Researcher: The target is a KfrA N-terminal DNA-binding domain-containing protein from Vibrionaceae, and the binder is a nanobody.

Target sequence: MASQERTDQLIKLVKKAGSVRKAERIINDFKGVAPTKSSIDRALRGSGTDYSVQCIIDDLTNAIAMTNQD

Starting nanobody: QVQLVETGGGLVQAGGSLRLSCAASGRTISGYRMAWFRQAPGTEREFVALIKRGGRTNYADSVKGRFVISRDNDKNMAYLQMNSLKSEDTAIYYCGARLSDPSDPDSPERRRVYWGQGTQVTVSS

Structure prediction before any mutation:
């Protein structure tokens, strides 16, 4: 199971993206591949490994940097 | 479609400076935000700097005060001026481009980030 710290960080990032569907989309726009919506949903519930959740965090952080209008 | 080519990488001593260039073709970059990312061996690609079409910039904390991103829309170029280089800055540097305001477009091509092939920067001590 992934740490609560990583899970909380991912929750904040997905809220910043707007939704799980948008998170998947902007990661795919950024790098051409993305975790599935169900993989992101599982990670948001604290499932998965620290590694798998960190990969989503890193992808989403980079994608938001490229797509954030602020 | 936008094609991007990075140049200006090389070997430089710590404390030195280097200027990277990103030449764009296929489309003018005037409507695009331009960014630099970097990747060191064994790491994920990381954000370095972004410049929006209006000229506003954002930087990673690790490079603030040392790196300056700029653009020249007339020459279809983006630049990264790197000063006070450290060994930790050693990486392949990639130029990226995305339309600045693709407000929920239906076309994946309009949402997509376009990447160059990268240029190696090596900082020796």
């Amino acid at each position: 199971m992934a740490s609560q710290e990583r899970t909380d960080q991912l929750i904040k990032l997905v809220k910043k993206a707007g939704s799980v569907r948008k998170a998947e989309r902007i990661i795919n726009d950024f790098k051409g591949v993305a975790p599935t919506k169900s993989s992101i949903d599982r990670a948001l519930r604290g499932s998965g490994t620290d590694y798998s959740v960190q990969c989503i965090i890193d992808d989403l952080t980079n994608a938001i940097a490229m797509t954030n209008q602020d | 479609q936008v094609q991007l080519v990075e140049t200006g990488g090389g070997l430089v001593q710590a404390g030195g400076s280097l200027r990277l260039s990103c030449a764009a073709s296929g489309r003018t970059i005037s409507g695009y935000r331009m960014a630099w990312f970097r990747q060191a061996p064994g790491t994920e690609r990381e954000f370095v700097a972004l410049i929006k079409r209006g000229g506003r910039t954002n930087y990673a904390d690790s490079v603030k005060g040392r790196f300056v991103i700029s653009r020249d829309n007339d020459k279809n170029m983006a630049y990264l001026q790197m000063n006070s280089l450290k060994s930790e800055d050693t990486a392949i540097y990639y130029c990226g481009a995305r339309l600045s305001d693709p407000s929920d477009p239906d076309s994946p091509e309009r949402r997509r980030v376009y990447w160059g092939q990268g240029t190696q920067v090596t900082v020796s001590s």

How does the nanobody sit?

Modeller: All the structures and outcomes here are computed predictions, not measurements. Numbering runs sequentially along each chain, without an antibody scheme.

The nanobody lies against helical target residues around F30 and M66. Its framework residues F37 and W115 meet F30, F47 rests on A65, and the backbone of R45 hydrogen-bonds to N62. Binder residues R33, A35, R98 and V113 gather around target M66, while R111 forms a salt bridge with target D29. This design is our first parent sequence, and any mutant that improves on its parent replaces it.

Researcher: How does R98V affect recognition of the target?

Modeller: Predicted recognition suffers greatly. In the parent sequence, R98 in CDR3 lies against target M66 and T67, whereas the mutant has no reliable docking position. Valine may be too short to reach that surface, and it has no polar tip.

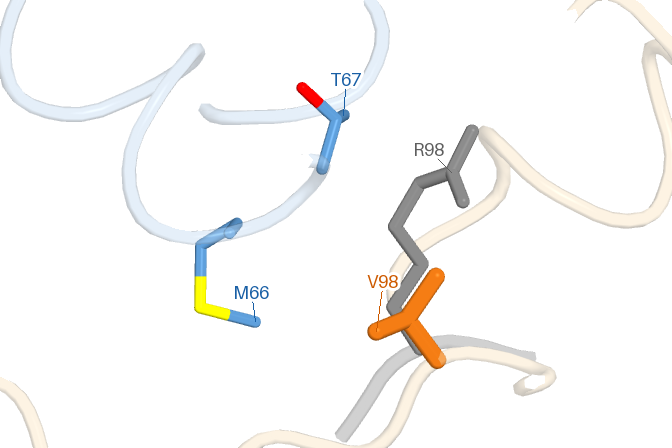
R98V beside target M66 and T67, with the old side chain gray, the new one orange and target residues blue. The close-ups each come from a single predicted structure, whose polar contacts are dashed; the text follows the consensus of the predictions, so the two can differ.

Researcher: Should I prioritize R111E when choosing which binders to make?

Modeller: No, predicted binding falls sharply. R111 in CDR3 touches target R25 and pairs with D29. Glutamate could in principle suit R25, but the mutant cannot be placed with confidence. Trading the salt bridge to D29 for repulsion is a plausible cause.

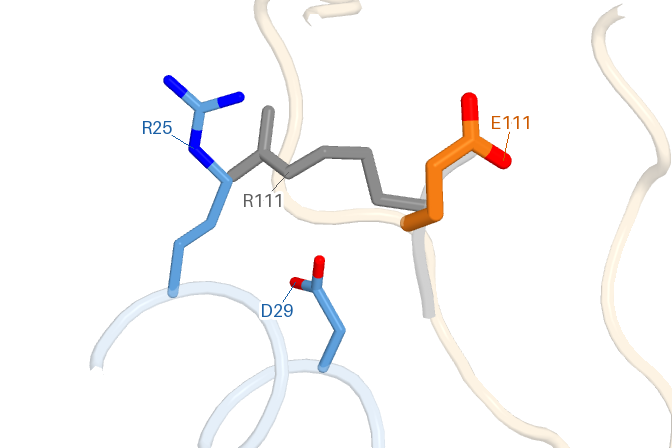
R111E laid onto the parent's pose, near target R25 and D29.

Researcher: Would you keep the G96F mutant or drop it?

Modeller: Drop it; modelled binding is far weaker. G96, at the base of CDR3, only grazes target M66, and with phenylalanine the complex becomes uncertain. There is probably no room for a ring there.

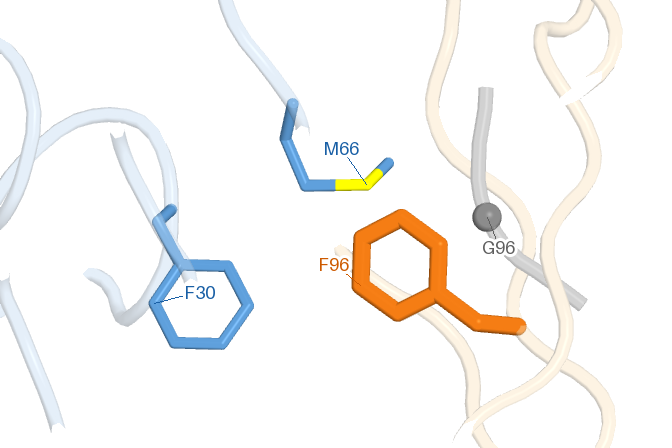
G96F with target F30 and M66.

Researcher: Does R111W leave affinity intact?

Modeller: No, predicted affinity drops steeply, and no convincing binding arrangement emerges. Tryptophan offers plenty of packing surface but cannot replace the salt bridge to target D29. Together with the glutamate result, that suggests the positive charge matters, despite target R25 nearby.

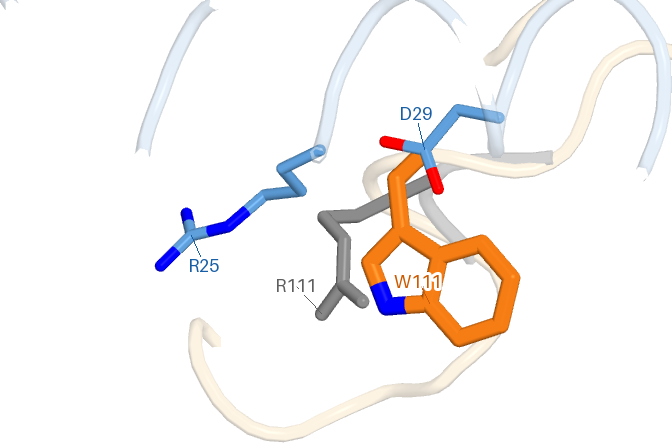
R111W superimposed on the parent's pose, beside target R25 and D29.

Researcher: Is binding impaired by R33G with R98Y?

Modeller: Yes, severely in the prediction. R33 in CDR1 hydrogen-bonds to the backbone of target M66 and N68, and both arginines lean on M66. Glycine removes one side chain and tyrosine puts a rigid ring in place of the other. The mutant has no dependable pose, and I cannot divide the blame.

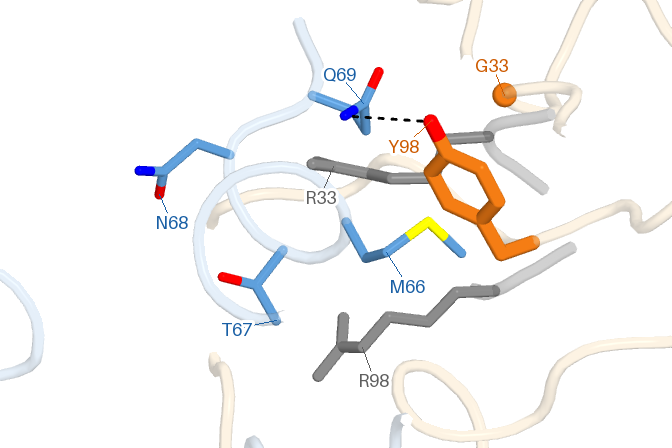
R33G and R98Y near target M66, T67, N68 and Q69.

Researcher: My colleague thinks R98S binds more poorly than the parent sequence. Is that true?

Modeller: The prediction agrees: much more poorly. Arginine's contact with target M66 and T67 gives way to an uncertain complex. Serine is polar but short, so, as with valine, reach may be what is missing.

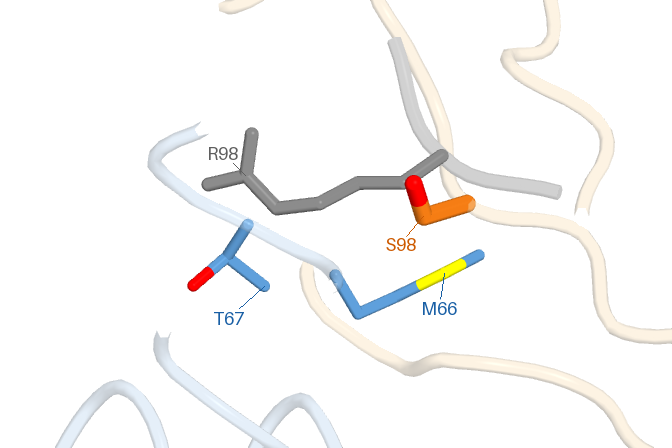
R98S alongside target M66 and T67.

Researcher: Can you help me understand the effect of R33K with K52I on recognition?

Modeller: Predicted recognition improves, so this becomes the parent sequence. K33 stays against target M66 but lacks arginine's hydrogen bonds to the backbone. In CDR2, K52 brushes target N68, Q69 and D70, while I52 brushes only D70. Elsewhere, binder E44 gains a salt bridge with target K31. The local contacts don't explain the gain, and neither edit can be credited alone.

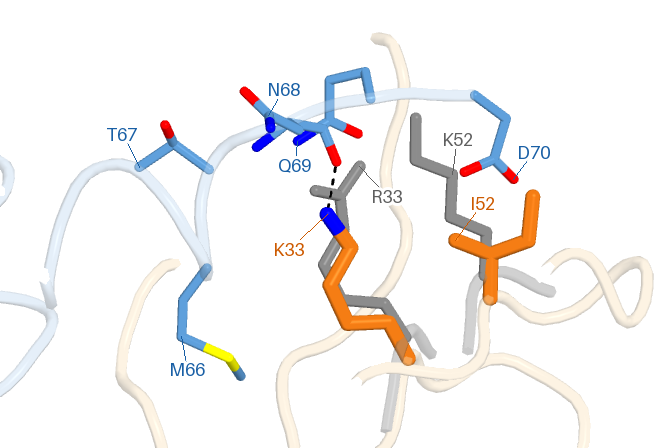
R33K and K52I along target residues M66 to D70.

Researcher: Does R98Q deserve priority?

Modeller: Yes, predicted binding rises, and Q98 joins the parent sequence. Where arginine presses on target M66, glutamine makes only light contact with D29, M66 and T67. Binder K33 gains a hydrogen bond to the M66 backbone, although the salt bridges from binder E44 to target K31 and binder D104 to target R25 disappear. Glutamine may keep enough reach and polarity while letting its neighbours settle better.

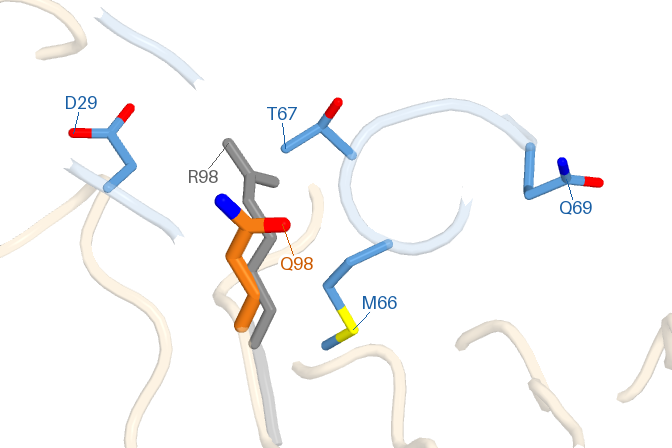
R98Q among target D29, M66, T67 and Q69.

Researcher: Keep or drop L50F?

Modeller: Drop it; binding is expected to suffer. L50 in CDR2 rests against target Q69. Phenylalanine keeps that contact and reaches M66 too, but binder K33 loses both its packing and its hydrogen bond there. The ring may crowd this part of the interface.

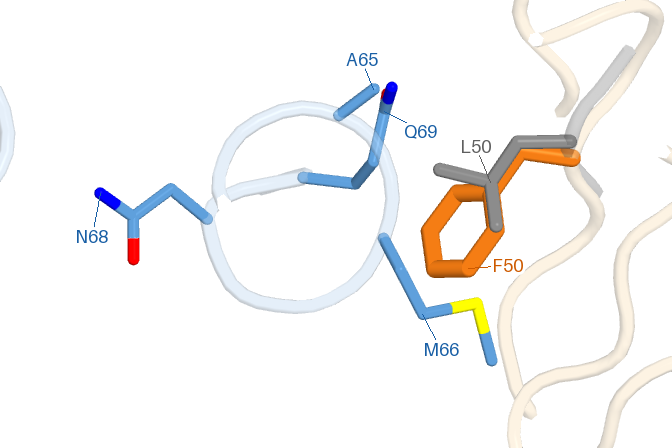
L50F near target A65, M66, N68 and Q69.

Researcher: Is affinity intact after Q98E with E109F?

Modeller: No, computed affinity drops heavily, with no trustworthy pose. Both edits are in CDR3. Q98 sits lightly against target D29, M66 and T67, so an acid there could be repelled by D29. E109 has no consistent target contact, but phenylalanine might alter the loop, so either edit could be responsible.

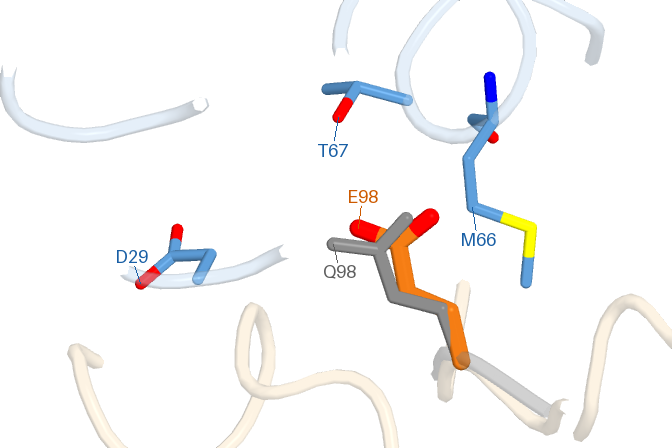
Q98E with target D29, M66 and T67.

Researcher: Does D101N impair binding?

Modeller: No, predicted binding is about the same. D101 in CDR3 makes no lasting target contact. Asparagine just reaches target D70, and binder K33 gains a salt bridge to that residue. Removing a negative charge near D70 seems reasonable, but brings no clear benefit, so the parent sequence keeps D101.

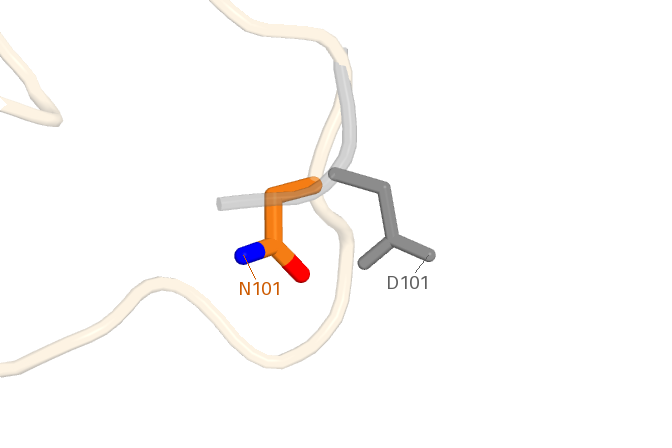
D101N, with no target residue close enough to be drawn.

Researcher: My colleague expects L50Y with V113K to bind more poorly than the parent sequence. Do you agree?

Modeller: Yes, predicted binding is far poorer, and the docking is unresolved. V113 in CDR3 nestles against target D29, F30 and M66, with a backbone-to-backbone hydrogen bond to D29. Lysine would bring charge into that largely hydrophobic patch, while tyrosine adds bulk where L50 meets target Q69. Either could do the damage.

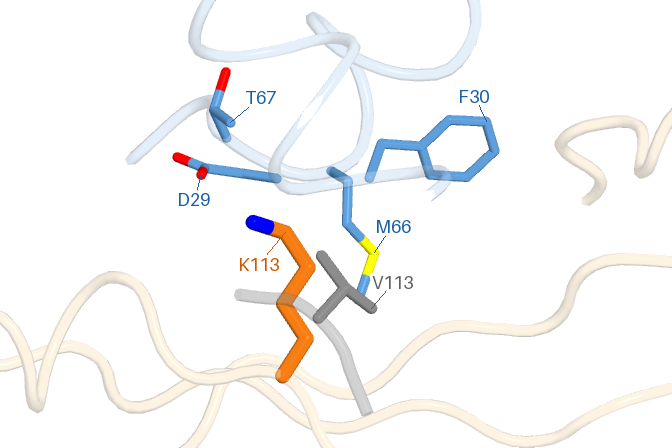
V113K beside target D29, F30, M66 and T67.

Researcher: What does Q98N do to recognition?

Modeller: Recognition suffers badly in the model. Glutamine's light contacts with target D29, M66 and T67 give way to a complex that cannot be placed reliably. Asparagine has the same amide on a chain one carbon shorter, which supports the idea that this position needs reach.

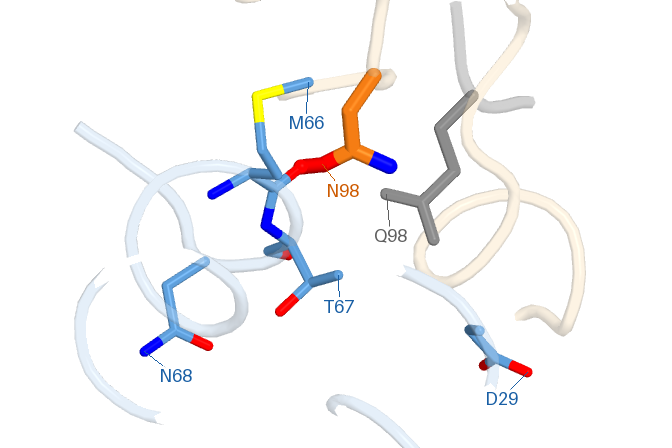
Q98N near target D29, M66, T67 and N68.

Researcher: Should R112I be high on my list?

Modeller: No, expected binding falls a long way. Both arginine and isoleucine at this CDR3 position only skim target D29, so the contacts don't explain it. Losing positive charge near an acid, or changing the loop's shape, might contribute.

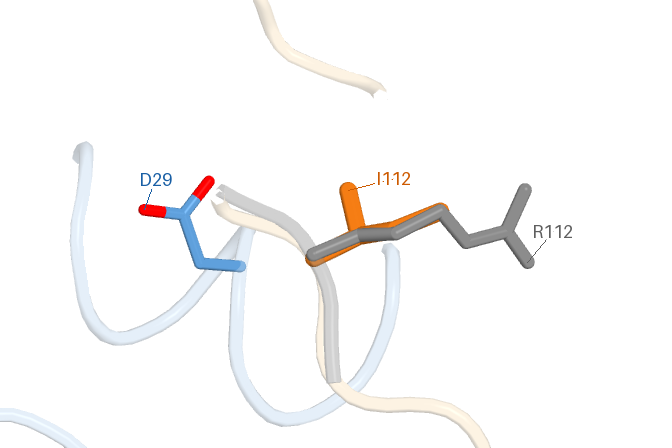
R112I next to target D29.

Researcher: Would you keep L50G?

Modeller: Keep it; predicted binding improves, making this the parent sequence. Leucine's packing against target Q69 shrinks to a slight touch, and the backbone of binder I51 now hydrogen-bonds to Q69. K33 loses its hold on target M66, as it does with L50F, so that loss alone cannot decide the outcome. Removing bulk probably lets the target's tail approach CDR2, whereas a ring obstructs it.

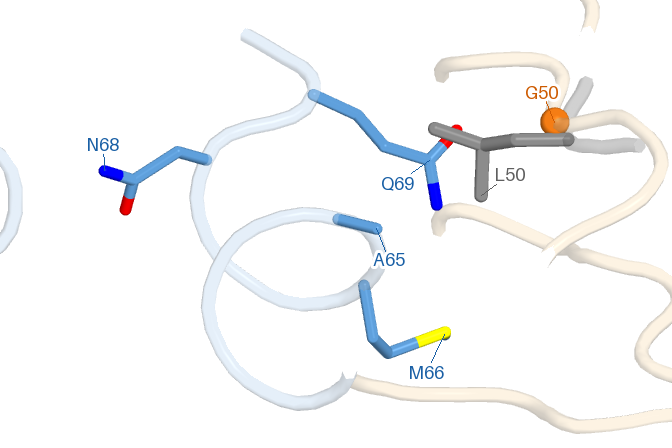
L50G with target A65, M66, N68 and Q69.

Researcher: Does K33R with I52K, restoring both starting residues, leave affinity intact?

Modeller: No, modelled affinity drops. In the current parent sequence, K33 hydrogen-bonds to the backbone of target T67, lies against T67 and Q69, and forms a salt bridge with D70. R33 merely packs against M66 and T67. K52 exchanges isoleucine's packing on Q69 and D70 for a hydrogen bond to the N68 backbone, and binder R56 loses its bond to the Q69 backbone. As a pair, K33 and I52 appear to hold the tail better.

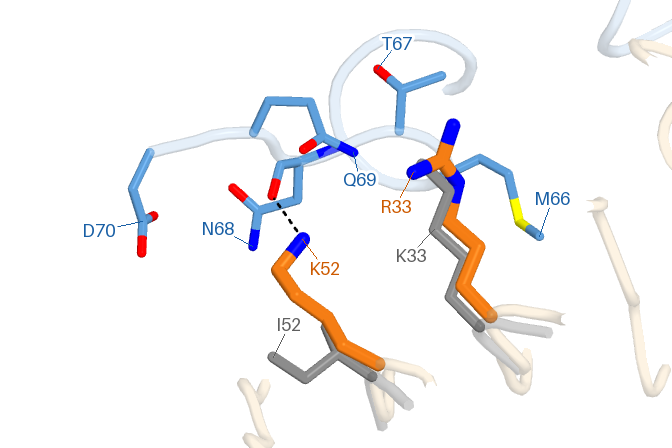
K33R and I52K beside target residues M66 to D70.

Researcher: Is binding impaired by I52R with S100Y?

Modeller: Yes, the predicted loss is large. R52 retains isoleucine's contact with target Q69 and D70 and adds a hydrogen bond to the Q69 backbone, while binder R56 loses its own bond there. In CDR3, serine and tyrosine at position 100 both graze D70. The arginines may compete, but the contacts don't account for so large a loss, and neither edit is isolated.

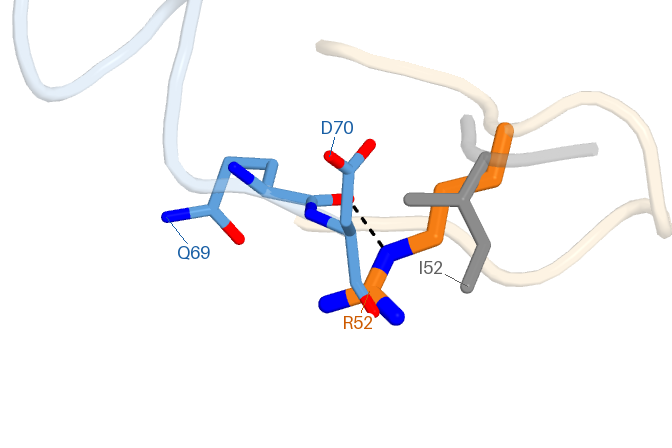
I52R against target Q69 and D70.

Researcher: Which design comes out best overall?

Modeller: The one carrying R33K, L50G, K52I and R98Q. It has a confidently modelled interface and is predicted to bind far better than the start.

Final nanobody: QVQLVETGGGLVQAGGSLRLSCAASGRTISGYKMAWFRQAPGTEREFVAGIIRGGRTNYADSVKGRFVISRDNDKNMAYLQMNSLKSEDTAIYYCGAQLSDPSDPDSPERRRVYWGQGTQVTVSS

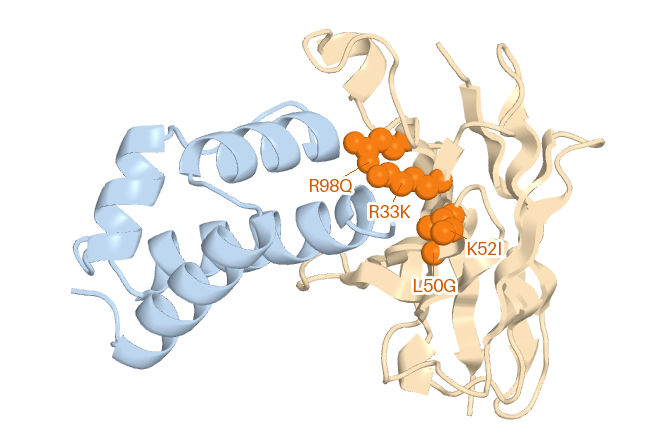
The final complex, with the target pale blue, the binder pale orange and side chains that differ from the start as orange spheres.

Researcher: What does this target want from a binder?

Modeller: The predictions favor hydrophobic cover for target F30, A65 and M66, supplied by binder A35, F37, F47, V113 and W115, though most of those positions are not varied here. They favor arginine at binder position 111 to pair with target D29, with R112 retained beside it. Position 98 does best with glutamine, long and neutral, which hydrogen-bonds to target T67 in the final design.

For the target's tail, they favor glycine at binder position 50, apparently for space, and the K33 and I52 pair. Lysine pairs with target D70 and isoleucine lies against Q69 and D70, while the I51 backbone and R56 add hydrogen bonds.

They disfavor short side chains at 98, phenylalanine at 50 or 96, and acidic or aromatic replacements for R111. Acid at 98, lysine at 113 and positive charge at 52 are also suspect, although those appear only in combined edits.